# Designing a nanobody against a RelE/ParE family toxin

The target is a type II toxin-antitoxin system RelE/ParE family toxin from the DPANN group: MPYKVFFTHTFEKKLAKSEKSFQIRVDKILDRLMENPFTGKPLDVPWFREKKLGKQRIYFLVYEELKSVYLVNLSEKKDQQAIINSIRLLLDIYKKEIKELLKKKI

The starting nanobody, numbered sequentially along its chain, is: QVQLVETGGGLVQPGGSLKLSCAASGSISSFFRTGWYRQAPGKQRELVATMLRSGSTYSEDSVKGRFTISRDNAKNTVYLQMNSLKPEDTAVYYCNARKLGPEIQSYWGQGTQVTVSS

Here is the predicted structure of the unmutated complex.
Amino acid sequence: MPYKVFFTHTFEKKLAKSEKSFQIRVDKILDRLMENPFTGKPLDVPWFREKKLGKQRIYFLVYEELKSVYLVNLSEKKDQQAIINSIRLLLDIYKKEIKELLKKKI
Amino acid sequence: QVQLVETGGGLVQPGGSLKLSCAASGSISSFFRTGWYRQAPGKQRELVATMLRSGSTYSEDSVKGRFTISRDNAKNTVYLQMNSLKPEDTAVYYCNARKLGPEIQSYWGQGTQVTVSS
């Protein structure tokens, strides 16, 4: 079964404001994430990952037990560490959010 | 919920042309993007061309210059014009649409066969 892919509100807003070339790059990586989300580089653990797409990086969480990927943020390299630190503080919240989104899929 | 129906496939000689159509049951302007994929025997399905809601397009290198994606919003139809066809273009061609939201949703057509052979 392919992975389900979810966006946070933050990711979606940033994507909508991004260049069209970046939107195409994100669209292409969605296919890869659905098939096998262990792409890009792990950031501490195998399930917290980043992927460089041109000038930007996407940050995503892989919940293998839920067969789900959560795209949580994106940034340029200069903001990388600040964004990674922010995501670390929100890990429990993101997991609760994805579980709620899966329940609403009835 | 959303239905996509491909037409226009067939058998064609190398160097020939075909135009595929993808009719949507809903408004195509509501999708983040529409696109064409293909799957050749024994291979994984691959992206061929995509069109964002804005109208911006992208084509893979293997078909760039030969295939053109276009749309007609009034007819809720997306097209793939395929020129200079080669035997390696032989595949089932699928129309796909994506909606953004909390969960990314994808809708697929049933596919149309394109065969390029002498």

All structures and binding outcomes here are computed predictions, not measurements.

## Step 1: Arg33Lys

Arg33, in the binder's CDR1, lies against the target's Asp27 and forms a salt bridge with it. With Arg33Lys, the binder's predicted hold on the target tightens, and the variant becomes the baseline. Lysine keeps the same contacts, so they do not explain the gain, though its slimmer tip may fit more easily.

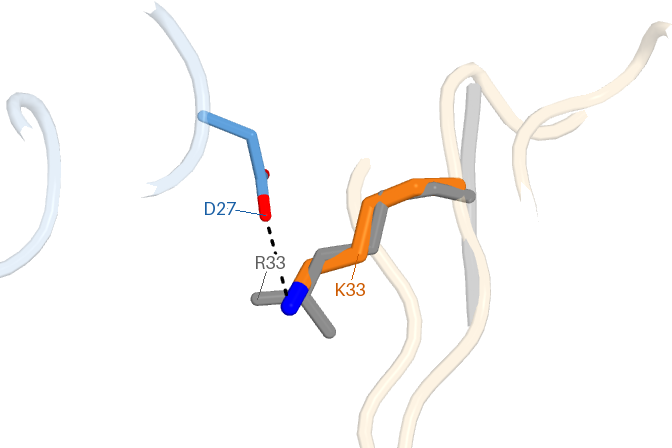
Arg33Lys beside the target's Asp27, with the old side chain gray, the new one orange and target residues blue. Only one of the repeated predictions is pictured each time, with dashes for its possible hydrogen bonds; some don't hold up in repeat predictions, and the text doesn't count them.

## Step 2: Ser106Gly

Ser106, in the binder's CDR3, only grazes the target's Met34. There is reason to expect that Ser106Gly makes binding weaker, so serine stays. Glycine has no lasting contact with the target, and its flexibility may make the loop costlier to hold in place.

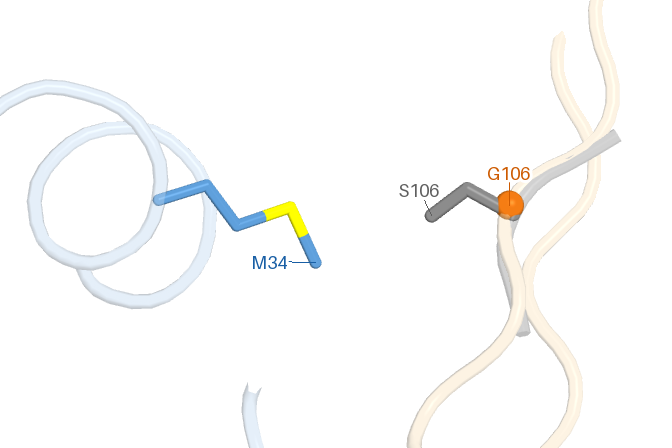
Ser106Gly with the target's Met34.

## Step 3: Glu103Met

The binder's Glu103, in CDR3, rests against the target's Phe6 and Lys105 and forms a salt bridge with that lysine. Glu103Met gives a binder predicted to be about as tight as the baseline, and is not kept. Methionine retains Phe6 and trades Lys105 for the target's Lys4. The exchange may balance out, or the salt bridge may be worth little.

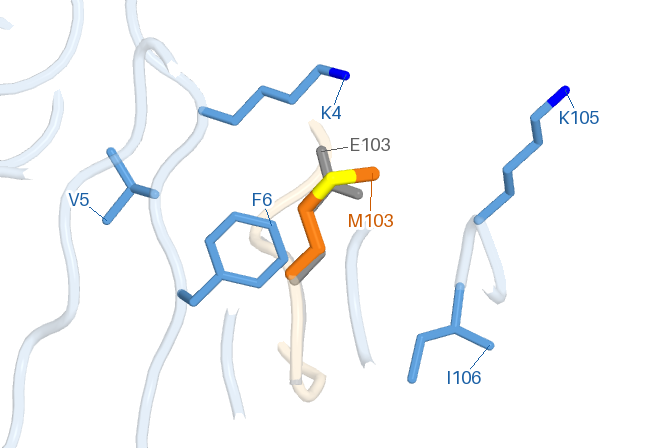
Glu103Met among the target's Lys4, Val5, Phe6, Lys105 and Ile106.

## Step 4: Ile104Leu

Ile104, in the binder's CDR3, makes a backbone-to-backbone hydrogen bond with the target's Val5, and also touches Val5, Phe7 and Met34. Of the baseline and the Ile104Leu variant, the better predicted binder is the variant, which becomes the new baseline.

Leucine preserves these contacts and reaches the target's Leu30, which isoleucine touched in the starting design but not after step 1. Branching one carbon farther from the backbone probably suits the shape of this hydrophobic patch.

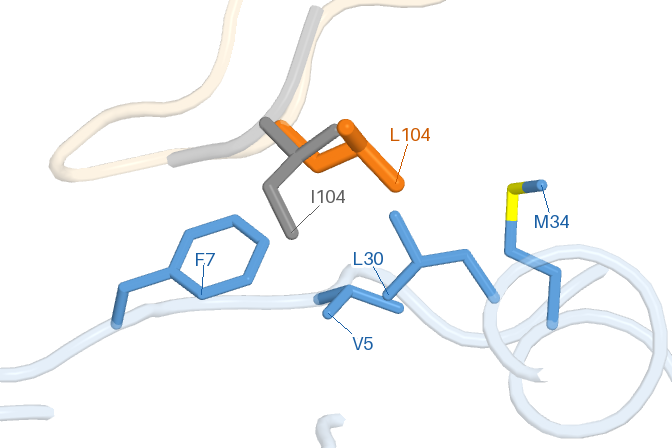
Ile104Leu with the target's Val5, Phe7, Leu30 and Met34.

## Step 5: Glu103Ile

The binder's Glu103 still touches the target's Phe6 and pairs with its Lys105. With Glu103Ile, the modelled hold is essentially unchanged, and glutamate stays. Isoleucine lies against both residues without a salt bridge, suggesting that nonpolar contact can stand in for the charge pair.

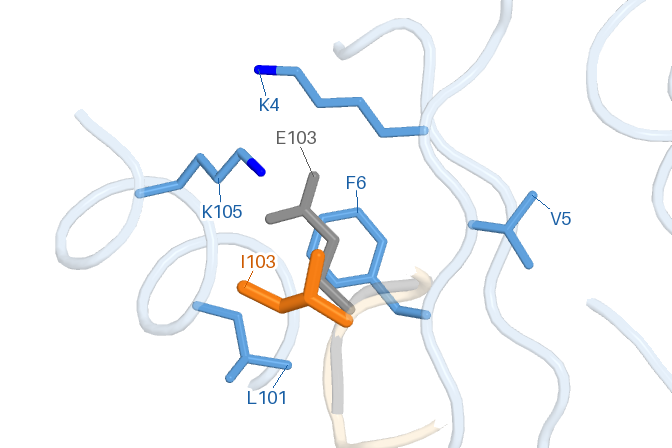
Glu103Ile near the target's Phe6, Leu101 and Lys105.

## Step 6: Gly101Asn

Gly101, in the binder's CDR3, brushes the target's Phe7 and Glu12. Gly101Asn is expected to weaken binding and is set aside. Asparagine only skims Glu12, while in the binder's framework Tyr37 loses the target's Asp31 and Leu47 loses its Lys28. A side chain here may disturb a loop shape that glycine permits, shifting the whole binder.

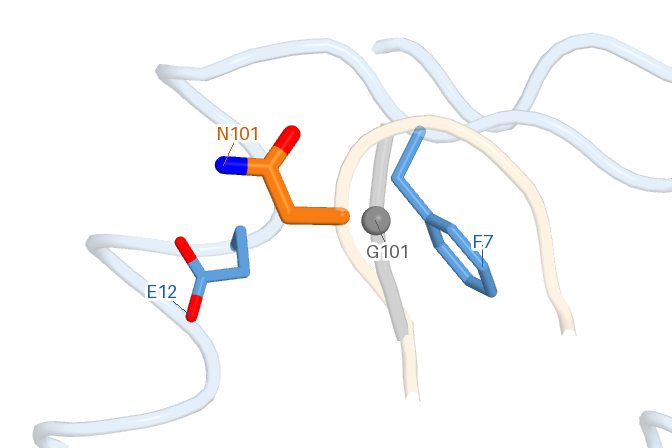
Gly101Asn beside the target's Phe7 and Glu12.

## Step 7: Gly101Asp

The same binder glycine, lightly touching the target's Phe7 and Glu12, now becomes aspartate. The resulting binder is predicted to be looser than the baseline, so glycine remains.

Aspartate finds no lasting contact. The binder's Tyr37 again loses the target's Asp31, although its Thr57 backbone gains a hydrogen bond to the target's Lys20. Repulsion from Glu12 may contribute, but neutral asparagine also does worse, which points to the loss of glycine itself.

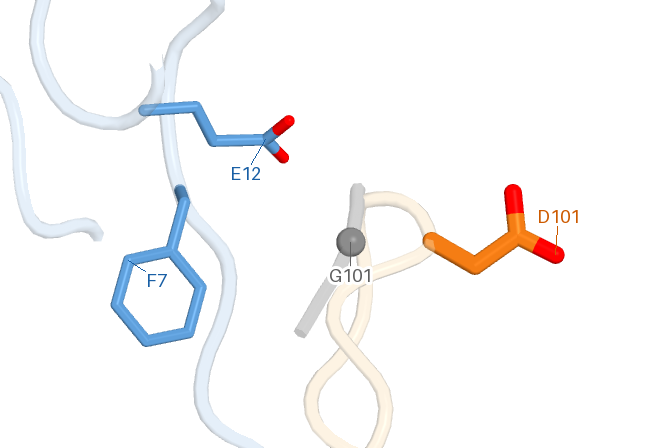
Gly101Asp beside the target's Phe7 and Glu12.

## Step 8: Ser56Gln

Ser56, in the binder's CDR2, sits against the target's Lys20. Between the baseline and Ser56Gln, neither is the clearly better predicted binder, and serine stays. Glutamine keeps the Lys20 contact. The Thr57 gain and Tyr37 loss of step 7 recur here at no net cost, so those shifts alone probably do not explain the glycine results.

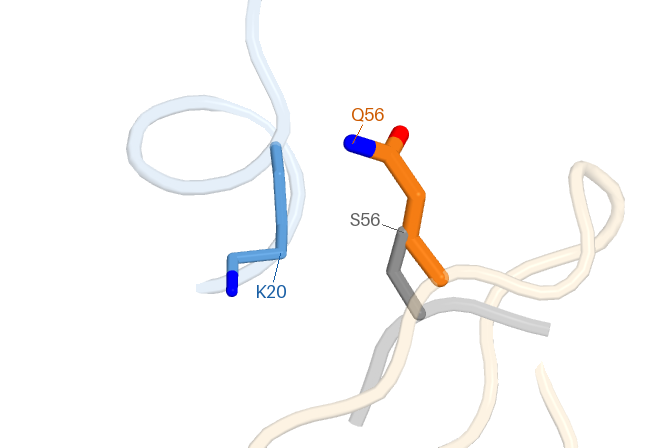
Ser56Gln next to the target's Lys20.

## Step 9: Leu100Asn

Leu100, in the binder's CDR3, leans on the target's Phe7. With Leu100Asn, the predicted hold loosens greatly, and leucine is retained.

Asparagine still touches Phe7 and adds a hydrogen bond to the target's Glu12, but the binder's Phe32 loses the target's Leu15, Gln23 and Asp27. Leucine likely supports a hydrophobic cluster that includes Phe32, and a new hydrogen bond is poor compensation for disrupting it.

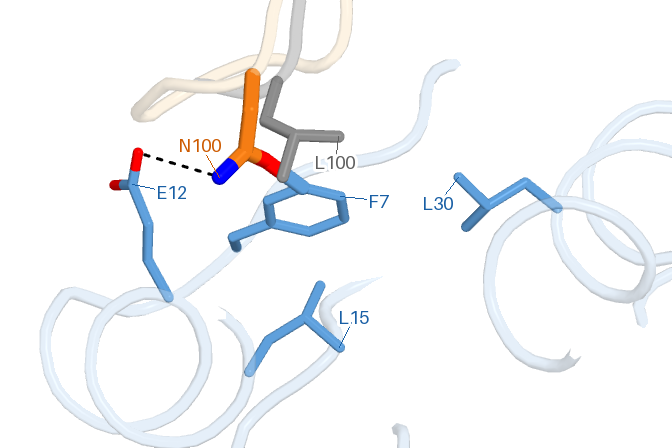
Leu100Asn among the target's Phe7, Glu12, Leu15 and Leu30.

## Step 10: Tyr58Met

Tyr58, in the binder's CDR2, covers the target's Ile24 and Lys28 and hydrogen-bonds to the lysine. We can expect Tyr58Met to make binding neither stronger nor weaker, and the baseline stands. Methionine keeps only Ile24, suggesting that this hydrophobic contact matters more than the bond to Lys28.

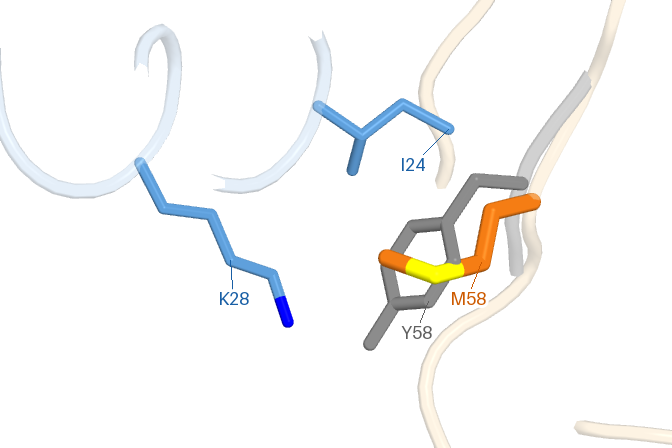
Tyr58Met with the target's Ile24 and Lys28.

## Step 11: Leu100Trp

The binder's Leu100, which contacts the target's Phe7, is now replaced by tryptophan. This binder is modelled as looser than the baseline and is dropped. Tryptophan touches Phe7 and the target's Leu15, while the binder's Phe32 loses Leu15. The large ring seems to crowd out its neighbor, so size appears to matter here alongside hydrophobicity.

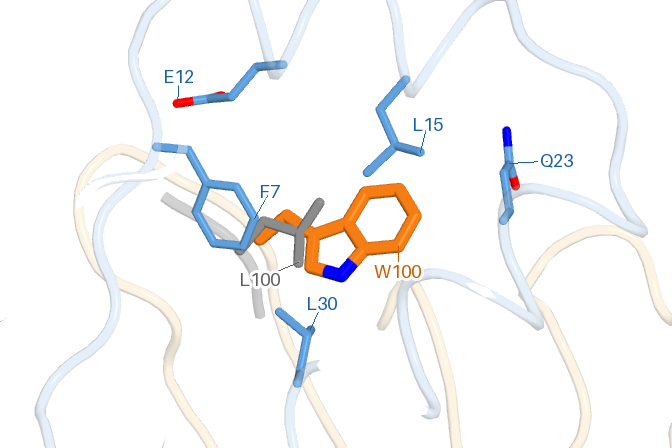
Leu100Trp near the target's Phe7, Leu15 and Leu30.

## Step 12: Leu52Ile

Leu52, in the binder's CDR2, nestles against the target's Lys20, Gln23 and Ile24. Of the baseline and Leu52Ile, neither is predicted to bind better, so leucine stays. Isoleucine keeps the same partners, and the binder's Thr50 gains a hydrogen bond to the target's Asp27. This helical surface apparently accepts either branching pattern.

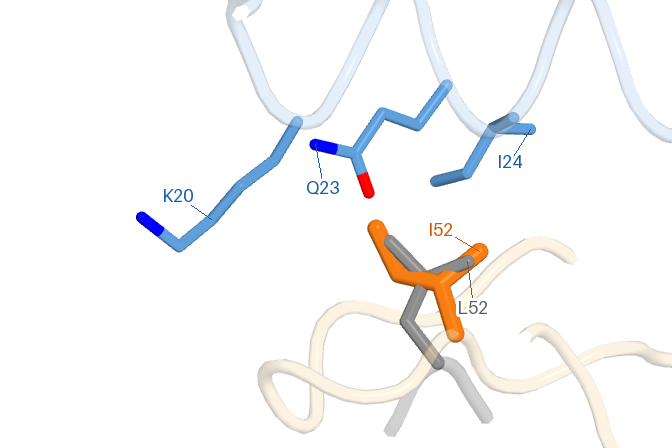
Leu52Ile with the target's Lys20, Gln23 and Ile24.

## Step 13: Phe32Ser

Phe32, in the binder's CDR1, lies across the target's Leu15, Gln23 and Asp27. With Phe32Ser, the computed hold loosens, and phenylalanine remains. Serine makes no lasting contact, and the binder's Tyr37 no longer rests against the target's Asp31. A small polar side chain probably leaves the ring's space unfilled.

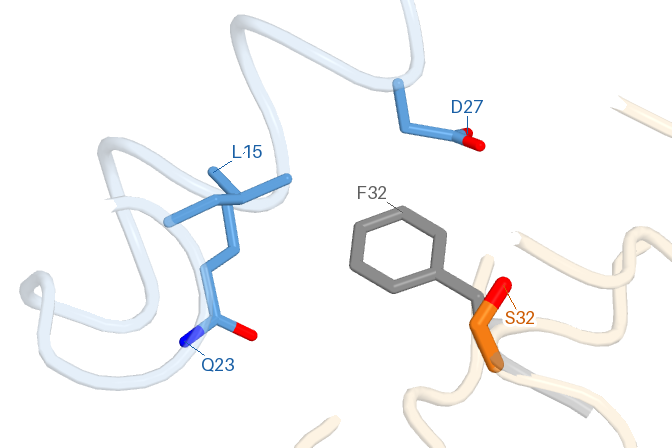
Phe32Ser with the target's Leu15, Gln23 and Asp27.

## Step 14: Phe32Leu

The same binder ring, spanning the target's Leu15, Gln23 and Asp27, now gives way to leucine. There is reason to expect much weaker binding, so the baseline stands.

Leucine merely grazes the target's Phe7. The binder's Leu52 loses the target's Lys20, Leu104 loses Phe7, and Glu103 loses its salt bridge, while Leu100 and Glu103 pick up the target's Glu12 and Lys4, respectively. The ring's flat shape may help seat the whole interface, though it is unclear why leucine costs more than serine.

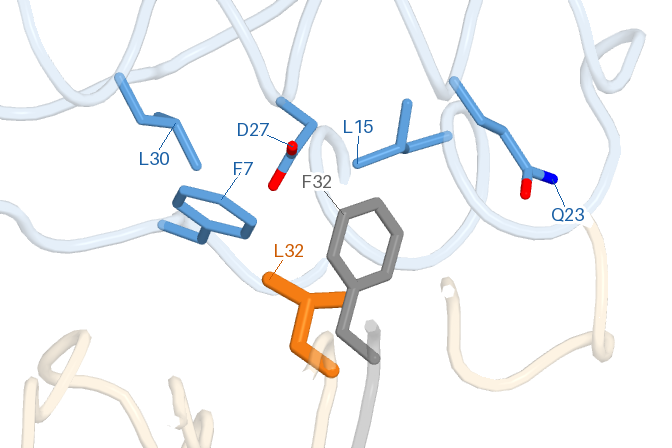
Phe32Leu among the target's Phe7, Leu15, Gln23, Asp27 and Leu30.

## Step 15: Ser106Asp

In the current baseline, the binder's Ser106 has no lasting target contact. Ser106Asp yields a binder predicted to be tighter, and it becomes the baseline.

Aspartate sits near the target's Asp31, a like-charge pairing that cannot readily explain the gain. However, the binder's Gly101 backbone now hydrogen-bonds to the target's Glu12. Aspartate may act indirectly by settling CDR3, which would fit the poorer result with flexible glycine at 106.

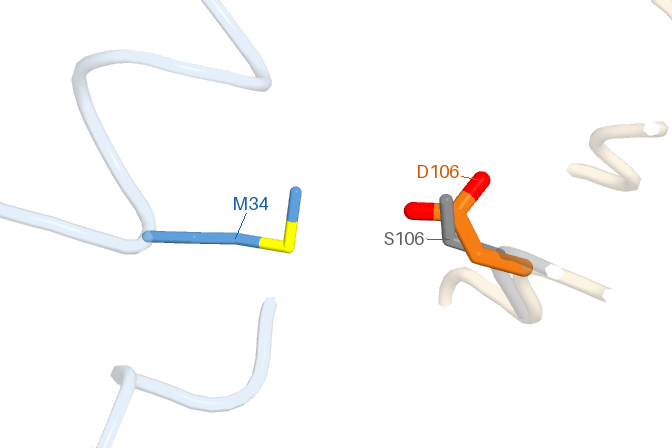
Ser106Asp with the target's Met34.

## Step 16: Gly101Asn

Gly101Asn is tried again, now that the binder's glycine has a backbone hydrogen bond to the target's Glu12. Of the two designs, the better predicted binder is the baseline, which is retained.

Asparagine touches Glu12 without that bond. The binder's Tyr37 and Ser54 lose the target's Asp31 and Lys20, respectively, while its Thr50 gains Ile24 and its Thr57 backbone bonds to Lys20. Again, the loop seems to need glycine's compactness or backbone freedom.

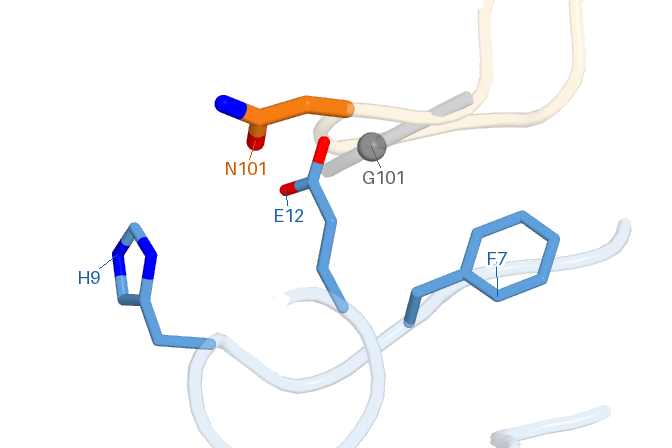
Gly101Asn near the target's Phe7, His9 and Glu12.

## Step 17: Glu103Ile

The binder's Glu103 now touches the target's Phe6 and Lys105 without a salt bridge. With Glu103Ile, the predicted hold is about the same, and glutamate stays. Isoleucine keeps both contacts, again suggesting that charge is dispensable here. The binder's Asp106 is also no longer close to the target's Asp31, with no net benefit.

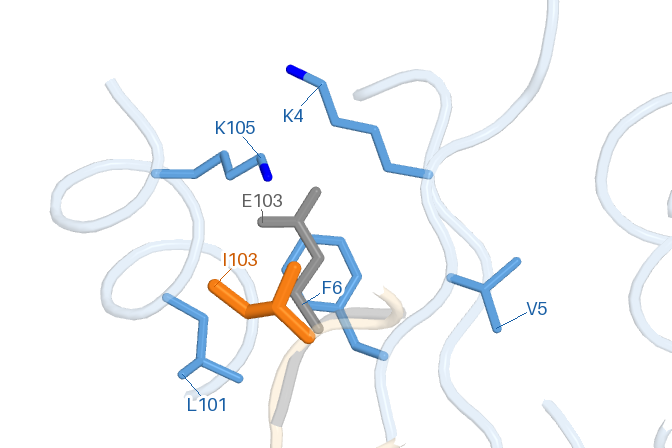
Glu103Ile near the target's Phe6, Leu101 and Lys105.

## Step 18: Ser56Gly

The binder's Ser56 still rests against the target's Lys20. Ser56Gly is expected to leave binding about as strong, and is not adopted. Glycine makes only glancing contact with Lys20. Since both glycine and glutamine are tolerated, this side chain probably contributes little.

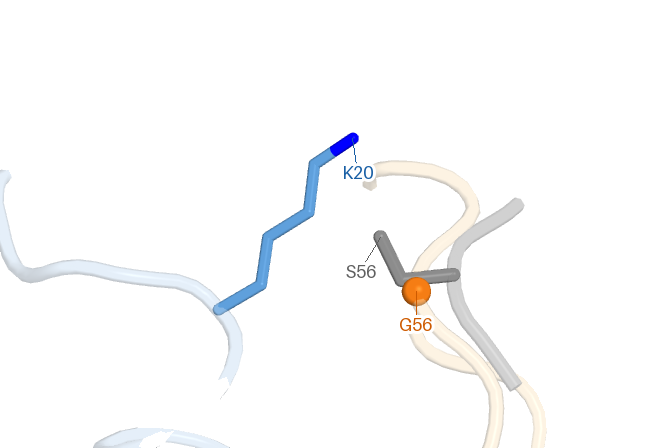
Ser56Gly next to the target's Lys20.

## The final design

The best design carries Arg33Lys + Ile104Leu + Ser106Asp. It is predicted to bind far better than the starting nanobody, with a confidently modelled interface.

Its sequence is: QVQLVETGGGLVQPGGSLKLSCAASGSISSFFKTGWYRQAPGKQRELVATMLRSGSTYSEDSVKGRFTISRDNAKNTVYLQMNSLKPEDTAVYYCNARKLGPELQDYWGQGTQVTVSS

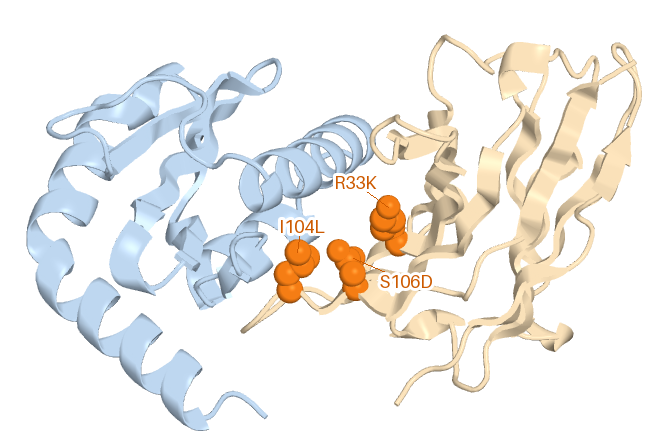
The final complex, with the target pale blue, the binder pale orange and the side chains changed by Arg33Lys + Ile104Leu + Ser106Asp as orange spheres.

## What this target wants from a binder

The predictions favor a closely fitted hydrophobic center: the binder's Phe32 against the target's Leu15, Gln23 and Asp27, Leu100 against Phe7, and Leu104 against Val5, Phe7, Leu30 and Met34. They also favor glycine at binder position 101, beside the backbone hydrogen bonds from Pro102 and Leu104 to the target's strand. Aspartate is preferred at 106, probably for an indirect reason.

The target's acidic Asp27 and Asp31 are met by the binder's Lys33, Arg98 and Tyr37, and its Lys28 by the binder's Glu60. Of these, only position 33 is varied, and lysine is favored over arginine. Binder positions 52, 56, 58 and 103 tolerate the alternatives tried, without predicted gain.

The predictions argue against smaller, nonaromatic residues at binder position 32, polar or oversized ones at 100, added side chains at 101, and glycine at 106.